Nanobody substitutions against an actinomycete acyl carrier protein

The starting design is a 122-residue nanobody modelled against an acyl carrier protein from Actinomycetota. All structures and effects described here are model predictions, untested by experiment.

Target: MSDINLTDSTTVLATLTEVIEEIAGPRSVAITREAAFDADLGLDSLTMVEIIVVAEERFDIKIPDSAFAEMTTVGEAVDFITESVKAAKASA

Starting nanobody: QVQLQESGGGSVQPGGSLTLSCAASGYTPNILMIGWFRQAPGKENEGVAAIFPRKDLITYADSVKGRFTISRDNAKDTVYLRMNSLKPEDTAIYYCASRVFIRRRPRVRSYWGQGTQVTVSS

Here is the predicted structure of the unmutated complex.
């Protein structure tokens, strides 16, 4: 039994939510797929870089700066991470 | 286990310059970020400049881009914030901070200095 549980987007969302709250503290609005990092969650660019670096560690993936720059919502990050984890698992 | 000690704060006229230093002591092999935050009276704490070693990346708040420069002296475990073209709105307590990864499902732990006052007034 060596399956990686992180290929499920619901699990990815839950894990990313933990990372966001660990770095930035509790948010006043729900962290949903539709939530915008800046507009809804109030996260500035420095905080976002912190979240991305922690996410790379937590999910054991790389998130290129070009992909990060295009992420506006939590759902976009979840989708990128889910695809990255699936790709890493398929290559193993 | 990481201690951060700031120095270099003070008073300066608008247009002036200051350099803040942050000496780190203790062992920190897995740094997420090290950098500077500030808090002005009546305002929330804001990130000013940070180095992210794992991404080889430096970030700045928009309000300080082109005026402030962060750098790190690897030999001395010291981070600097060179502040040029200072404005009254830069007046704040400046804090050195570092976040590090802790082993196993890496958690993040934050260390903060005690702060150094920067005052820009004529």
């Amino acid at each position: 039994m060596s399956d990686i549980n992180l290929t499920d987007s619901t699990t990815v969302l839950a894990t990313l939510t933990e990372v966001i709250e660990e770095i930035a503290g509790p948010r006043s609005v729900a962290i949903t797929r539709e939530a915008a990092f800046d507009a809804d969650l109030g996260l500035d660019s420095l905080t976002m870089v912190e979240i991305i670096v922690v996410a790379e560690e937590r999910f054991d993936i790389k998130i290129p700066d070009s992909a990060f720059a295009e992420m506006t919502t939590v759902g976009e990050a979840v989708d990128f991470i889910t695809e990255s984890v699936k790709a890493a698992k398929a290559s193993a | 286990q990481v201690q951060l000690q700031e120095s270099g704060g003070g008073s300066v006229q608008p247009g002036g310059s200051l350099t803040l230093s942050c000496a780190a002591s203790g062992y920190t092999p897995n740094i997420l970020m090290i950098g500077w935050f500030r808090q002005a009276p009546g305002k929330e704490n804001e990130g000013v400049a940070a180095i992210f070693p794992r991404k080889d990346l430096i970030t700045y708040a928009d309000s300080v881009k082109g005026r402030f420069t962060i750098s790190r002296d690897n030999a001395k475990d010291t981070v600097y914030l060179r502040m040029n073209s200072l404005k009254p709105e830069d007046t704040a307590i400046y804090y050195c901070a570092s976040r590090v990864f802790i082993r196993r499902r890496p958690r993040v732990r934050s260390y903060w200095g005690q702060g150094t006052q920067v005052t820009v007034s004529s």

Numbering is sequential along each chain. The nanobody lies across a target helix on which Leu46, Val49, Val53 and Val54 form a hydrophobic strip among the acidic Glu50, Glu56 and Glu57. Its Leu32 and Met33 in CDR1, Phe37 in the framework, Ala50 and Phe52 in CDR2 and Phe101 in CDR3 pack along this face. Its Arg54, Lys55 and Arg99 form salt bridges with target Glu57, Glu56 and Glu50, respectively, while its Val108 reaches target Glu22 and Ile23. All substitutions are in the nanobody, and each variant is built on and compared with the template, the best design up to that point.

A50D, F52R and R107L together are predicted to destabilize the complex severely. No reliable pose emerges. In the template, binder Ala50 and Phe52 both cover target Leu46, and Phe52 extends over Val49 and Glu50, while binder Arg107 only grazes the target. Burying charges against that leucine is a plausible cause, though the substitutions cannot be separated.

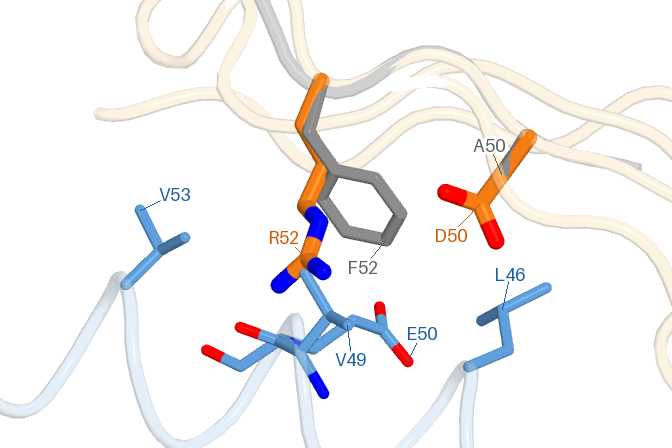
F52R and A50D laid onto the template's pose near target Leu46, Val49, Glu50 and Val53, with old side chains gray, new ones orange and target residues blue. The close-ups each come from a single predicted structure, whose polar contacts are dashed; the text follows the consensus of the predictions, so the two can differ.

With L32G and F101V, predicted affinity is lower. Binder Leu32 and Phe101 both cover target Val53 and Val54, whereas the glycine just brushes Val53 and the valine reaches only Glu57. A new salt bridge from binder Arg105 to target Glu18 apparently cannot make up for the exposed hydrophobic surface.

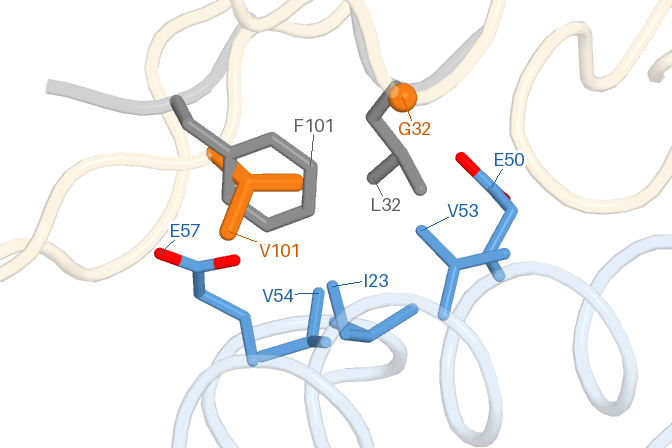
F101V and L32G near target Glu50, Val53, Val54 and Glu57.

Combining L32R, R54Y and R107L is expected to hurt badly. The model cannot place this variant with confidence. It puts a charge where binder Leu32 meets the target valines and removes the charge that pairs with target Glu57, and either could be responsible.

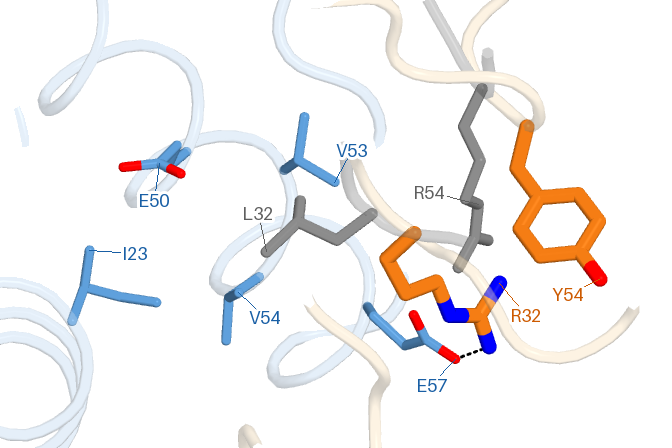
L32R and R54Y near target Glu50, Val53, Val54 and Glu57.

L32R alone is also expected to reduce affinity sharply. Again there is no dependable pose, so this substitution would suffice to explain the preceding result. Although target Glu50 is close, a long, charged side chain seems poorly suited to the space against Val53 and Val54.

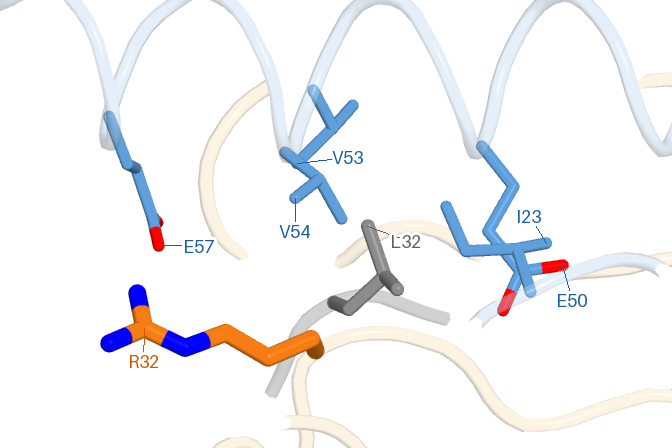
L32R near target Ile23, Glu50, Val53 and Val54.

For L32D with R54Y, predicted affinity is far lower. No convincing pose is found. Aspartate would bring a negative charge beside target Glu50 and give up the leucine's packing, while tyrosine cannot keep the salt bridge to target Glu57.

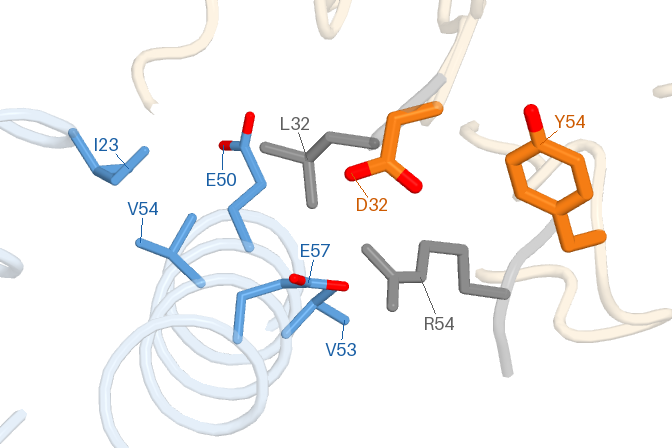
L32D and R54Y laid onto the template's pose near target Glu50, Val53, Val54 and Glu57.

K55R, R105P and P106L leave predicted affinity about the same. Binder Arg55 keeps the lysine's contacts with target Val53, Glu56 and the Ile63 backbone, and adds a salt bridge to Asp65. Proline removes the positive charge near target Arg58, and binder Leu106 settles against target Glu57 and Arg58, but binder Leu32 loses target Glu50. The added contacts bring no net benefit, and the template is unchanged.

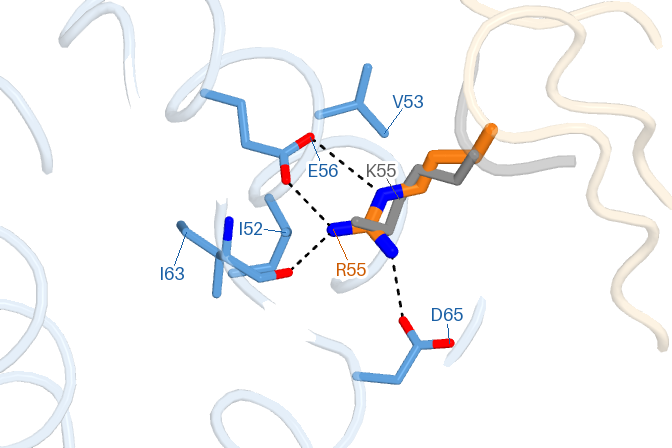
K55R near target Val53, Glu56, Ile63 and Asp65.

F52L, R99G and F101L are predicted to destabilize the complex greatly. The pose becomes uncertain. Both aromatic rings on the hydrophobic strip are gone, along with the salt bridge from binder Arg99 to target Glu50, so no single loss can be blamed.

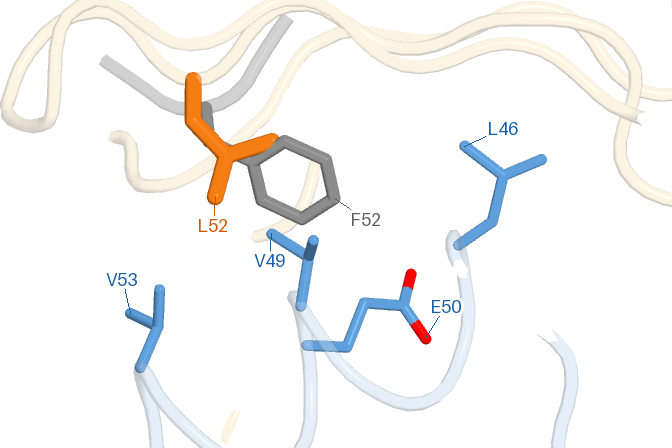
F52L near target Leu46, Val49, Glu50 and Val53.

L32I, T59V and V108I are predicted to stabilize the complex. This variant becomes the template. Where binder Thr59 only skimmed the target, the valine packs against Ser45 and Leu46. Binder Ile108 adds target Val54 to its contacts with Glu22 and Ile23, though without the backbone hydrogen bond to Glu22, and binder Arg99 gains a hydrogen bond to the target's Ile23 backbone. Binder Ile32 touches mainly target Val53 here, although later models of it also reach Glu50 and Val54. Better hydrophobic coverage may explain the gain, which belongs to the set as a whole.

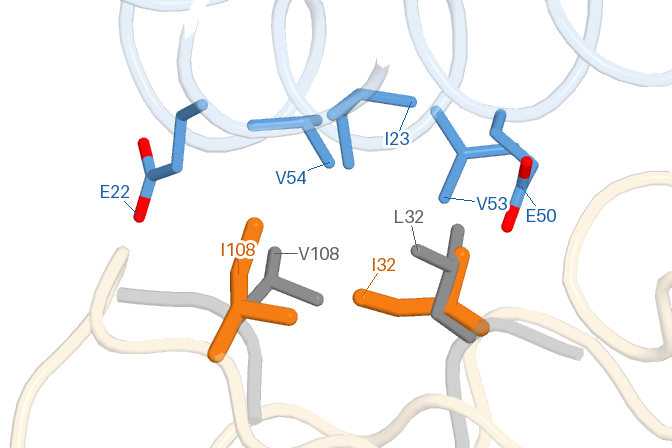
V108I and L32I near target Glu22, Ile23, Glu50, Val53 and Val54.

Adding N30D and R105S is expected to enhance affinity, and both are carried forward. Neither position, in CDR1 and CDR3 respectively, holds a steady target contact before or after. The backbone hydrogen bond from binder Ile108 to target Glu22 appears, but the contacts otherwise leave the improvement unexplained.

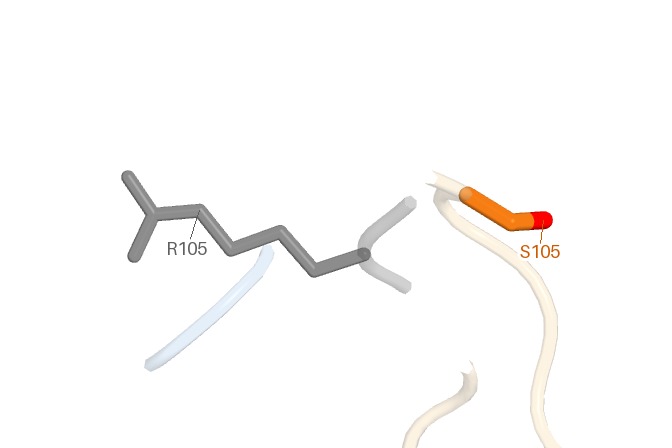
R105S, with the previous binder laid onto the new pose and no target residue near enough to draw.

I32G, K55R and V59D are expected to hurt. Glycine gives up nearly all the packing of binder Ile32, and aspartate makes only glancing contact where binder Val59 rested on target Ser45 and Leu46. Binder Arg55 reproduces the contacts of the lysine, which in this template already reaches target Asp65. The lost hydrophobic packing is therefore the likelier cause.

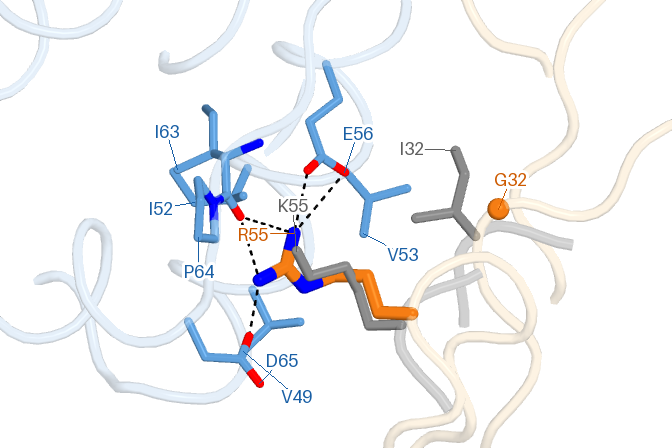
K55R and I32G near target Val53, Glu56, Ile63 and Asp65.

F52I with K55Y makes little difference to predicted affinity, so the template stays. Binder Ile52 keeps only target Val49 from the phenylalanine's footprint. Binder Tyr55 gives up the salt bridges and the bond to the target backbone, but lies against target Val49, Val53 and Glu56 and hydrogen-bonds to Glu56. Its ring may supply some of the coverage lost at position 52.

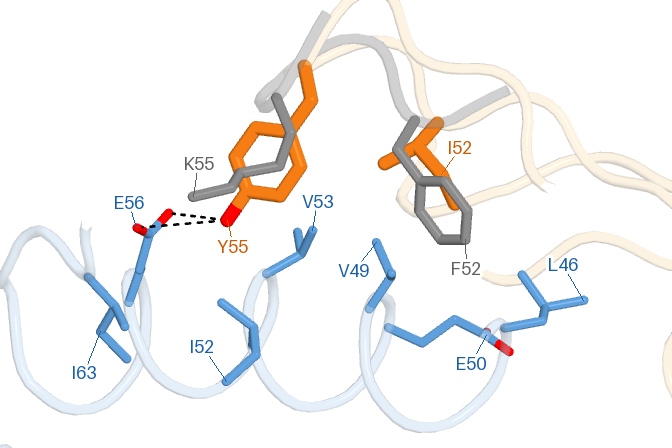
K55Y and F52I near target Leu46, Val49, Val53 and Glu56.

Predicted affinity is much lower with I32T and I108R. Binder Thr32 retains target Val53 but loses Glu50 and Val54. Binder Arg108 forms no salt bridge despite the nearby target Glu22 and Glu50, and loses the isoleucine's packing and backbone bond to Glu22. Binder Met33 also leaves target Glu50. Acidic neighbors do not seem enough to make this a good site for arginine.

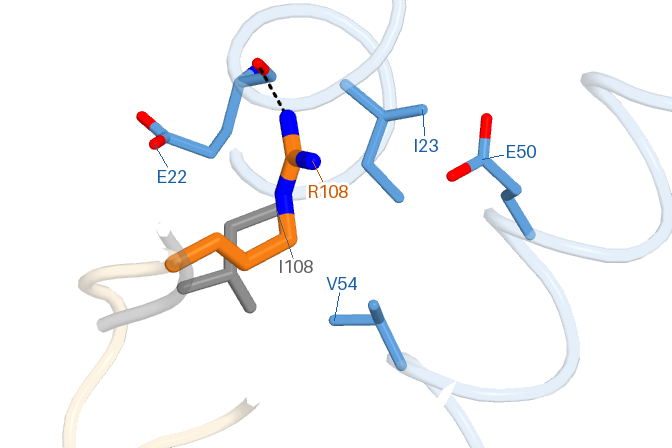
I108R near target Glu22, Ile23, Glu50 and Val54.

R107N is expected to help, and it joins the template. Binder Arg107 made only a faint contact with target Glu22, whereas the asparagine hydrogen-bonds to target Arg58. A neutral polar group probably suits that basic neighbor better than another positive charge. The backbone bond from binder Ile108 to target Glu22 disappears, suggesting that it is dispensable.

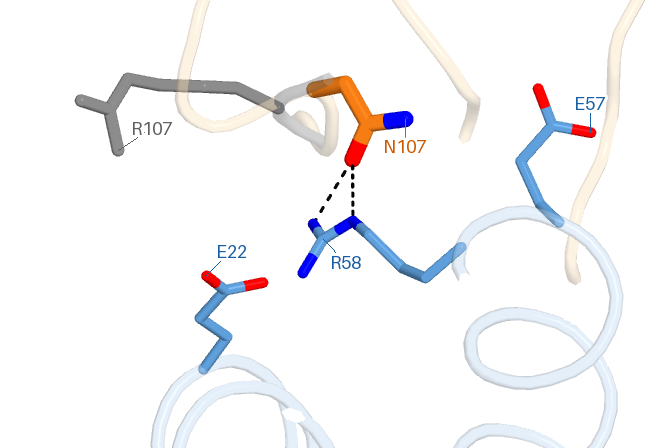
R107N near target Glu22, Glu57 and Arg58.

I32V, R54K and F101Y are expected to reduce affinity greatly. Each is chemically conservative, and binder Lys54 still pairs with target Glu57. However, Lys54 and binder Tyr101 both lose target Val53, the tyrosine reaching Arg58 instead, and binder Val32 no longer touches target Glu50. Thinner coverage of the helix may contribute, but the individual costs are unknown.

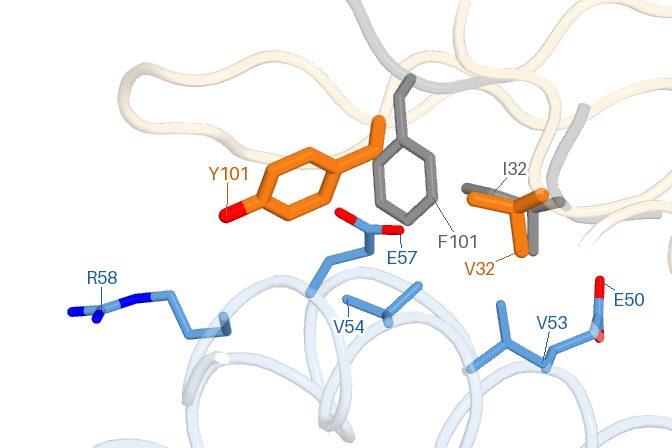
F101Y and I32V near target Glu50, Val53, Val54, Glu57 and Arg58.

A large drop in predicted affinity follows F52H, L57R and R99F. The variant has no trustworthy pose. Polar side chains replace binder Phe52 and Leu57, which both lie on target Val49, and phenylalanine cannot reproduce the bonds from binder Arg99 to target Glu50 and the Ile23 backbone. Any of these mismatches could matter.

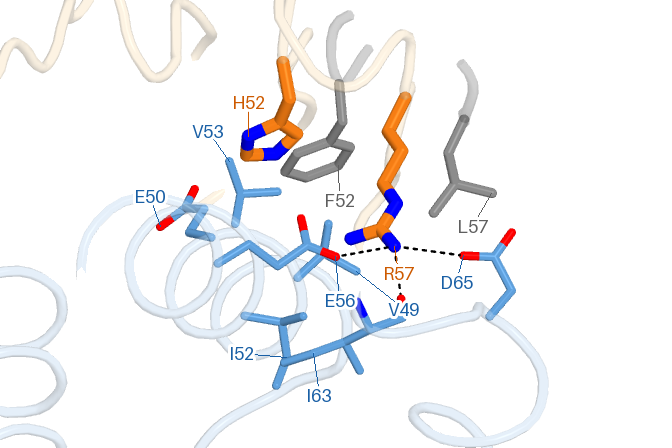
L57R and F52H near target Val49, Glu50, Val53 and Glu56.

F52Y is predicted to be roughly neutral, and the template keeps its phenylalanine. The tyrosine preserves packing on target Leu46, Val49 and Glu50 and adds a hydrogen bond to the Leu46 backbone, while binder Arg99 loses its bond to the target's Ile23 backbone. The site appears to accept a hydroxyl without rewarding it.

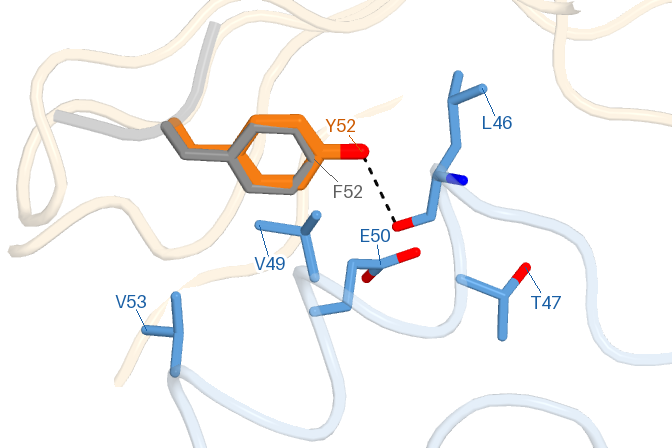
F52Y near target Leu46, Thr47, Val49 and Glu50.

R54Y on its own is predicted to destabilize the complex strongly. The tyrosine still rests on target Val53, but the salt bridge to Glu57 is gone. Binder Ile32 also loses target Glu50 and Val54, and the bond from binder Asn107 to target Arg58 gives way to one from the binder's Pro106 backbone. The charge pair may help hold the neighboring contacts in place.

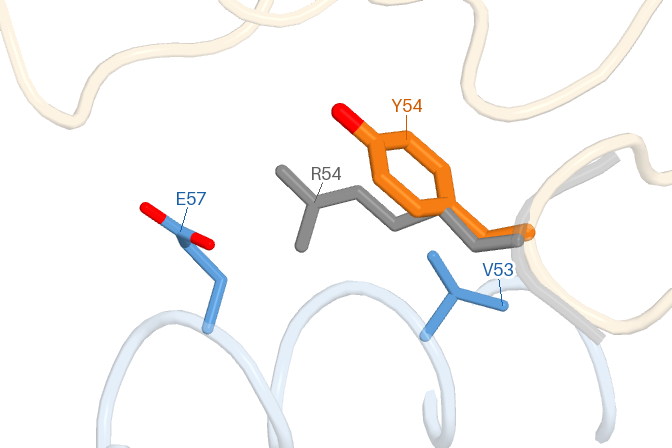
R54Y near target Val53 and Glu57.

F52N with P106R is expected to hurt considerably. The nanobody shifts on the target, with binder Asn52 abandoning target Leu46, Val49 and Glu50 and binder Arg54 and Lys55 slipping off target Val53. Unlike the loosely touching proline, binder Arg106 makes hydrogen bonds with target Glu57 and Arg58, but it also brings its charge close to Arg58. Lost packing and charge repulsion are both plausible causes.

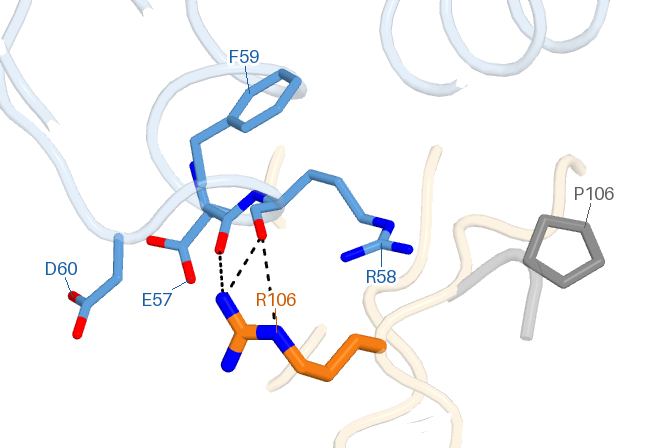
P106R near target Glu57, Arg58, Phe59 and Asp60, with the previous binder laid onto the new pose.

R99T, F101L and I108S give a far lower predicted affinity. Binder Thr99 trades the salt bridge with target Glu50 for a hydrogen bond and loses Ile23, while binder Leu101 keeps target Glu57 but leaves Val53 and Val54. Binder Ser108 still touches target Val54 and adds hydrogen bonds to Glu22, which apparently do not repay the lost charge pairing and aromatic packing.

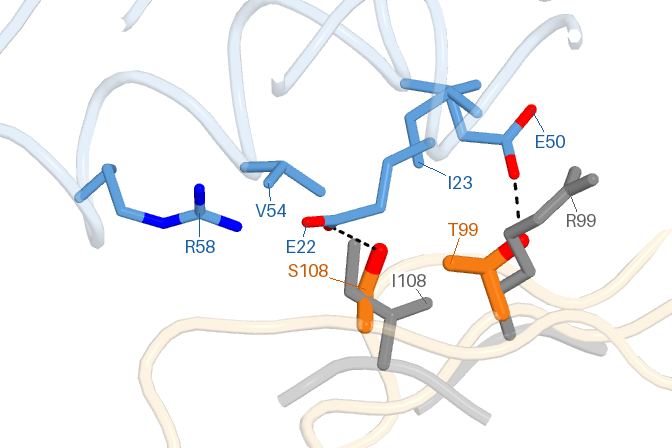
I108S and R99T near target Glu22, Ile23, Glu50 and Val54.

The best design overall carries N30D, L32I, T59V, R105S, R107N and V108I. Its interface is modelled with confidence, and its predicted affinity is much higher than that of the starting design.

Final nanobody: QVQLQESGGGSVQPGGSLTLSCAASGYTPDIIMIGWFRQAPGKENEGVAAIFPRKDLIVYADSVKGRFTISRDNAKDTVYLRMNSLKPEDTAIYYCASRVFIRRSPNIRSYWGQGTQVTVSS

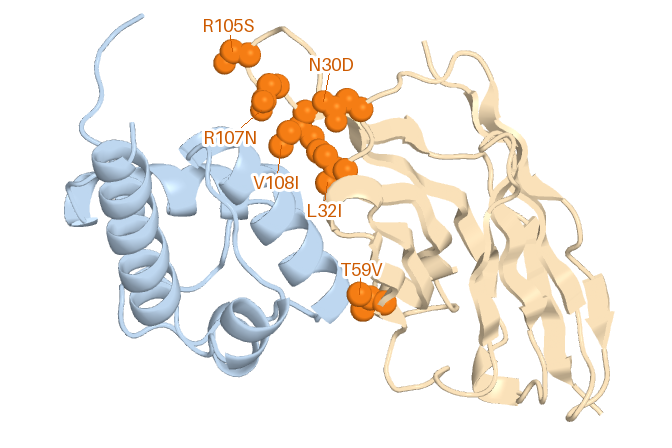
The whole final complex, with the target pale blue, the nanobody pale orange and side chains that differ from the start as orange spheres.

The predictions favor a binder that covers the target's hydrophobic strip and pairs with the acids beside it. Over target Val53 and Val54, that means leucine or isoleucine at binder position 32, phenylalanine at 101 and isoleucine at 108. Toward target Leu46 and Val49, it means phenylalanine or tyrosine at binder position 52, supported by Ala50, Leu57 and Val59. Binder Arg54 against target Glu57 has direct support from a single substitution, while the case for binder Arg99 against target Glu50 rests on combined changes. Position 55 appears more permissive, accepting lysine, arginine or, alongside F52I, tyrosine. Near target Arg58, the models prefer neutral asparagine to arginine at binder position 107. They argue against putting charges on the hydrophobic strip, shrinking the side chains over its valines, or trading central packing and salt bridges for extra hydrogen bonds at the edge.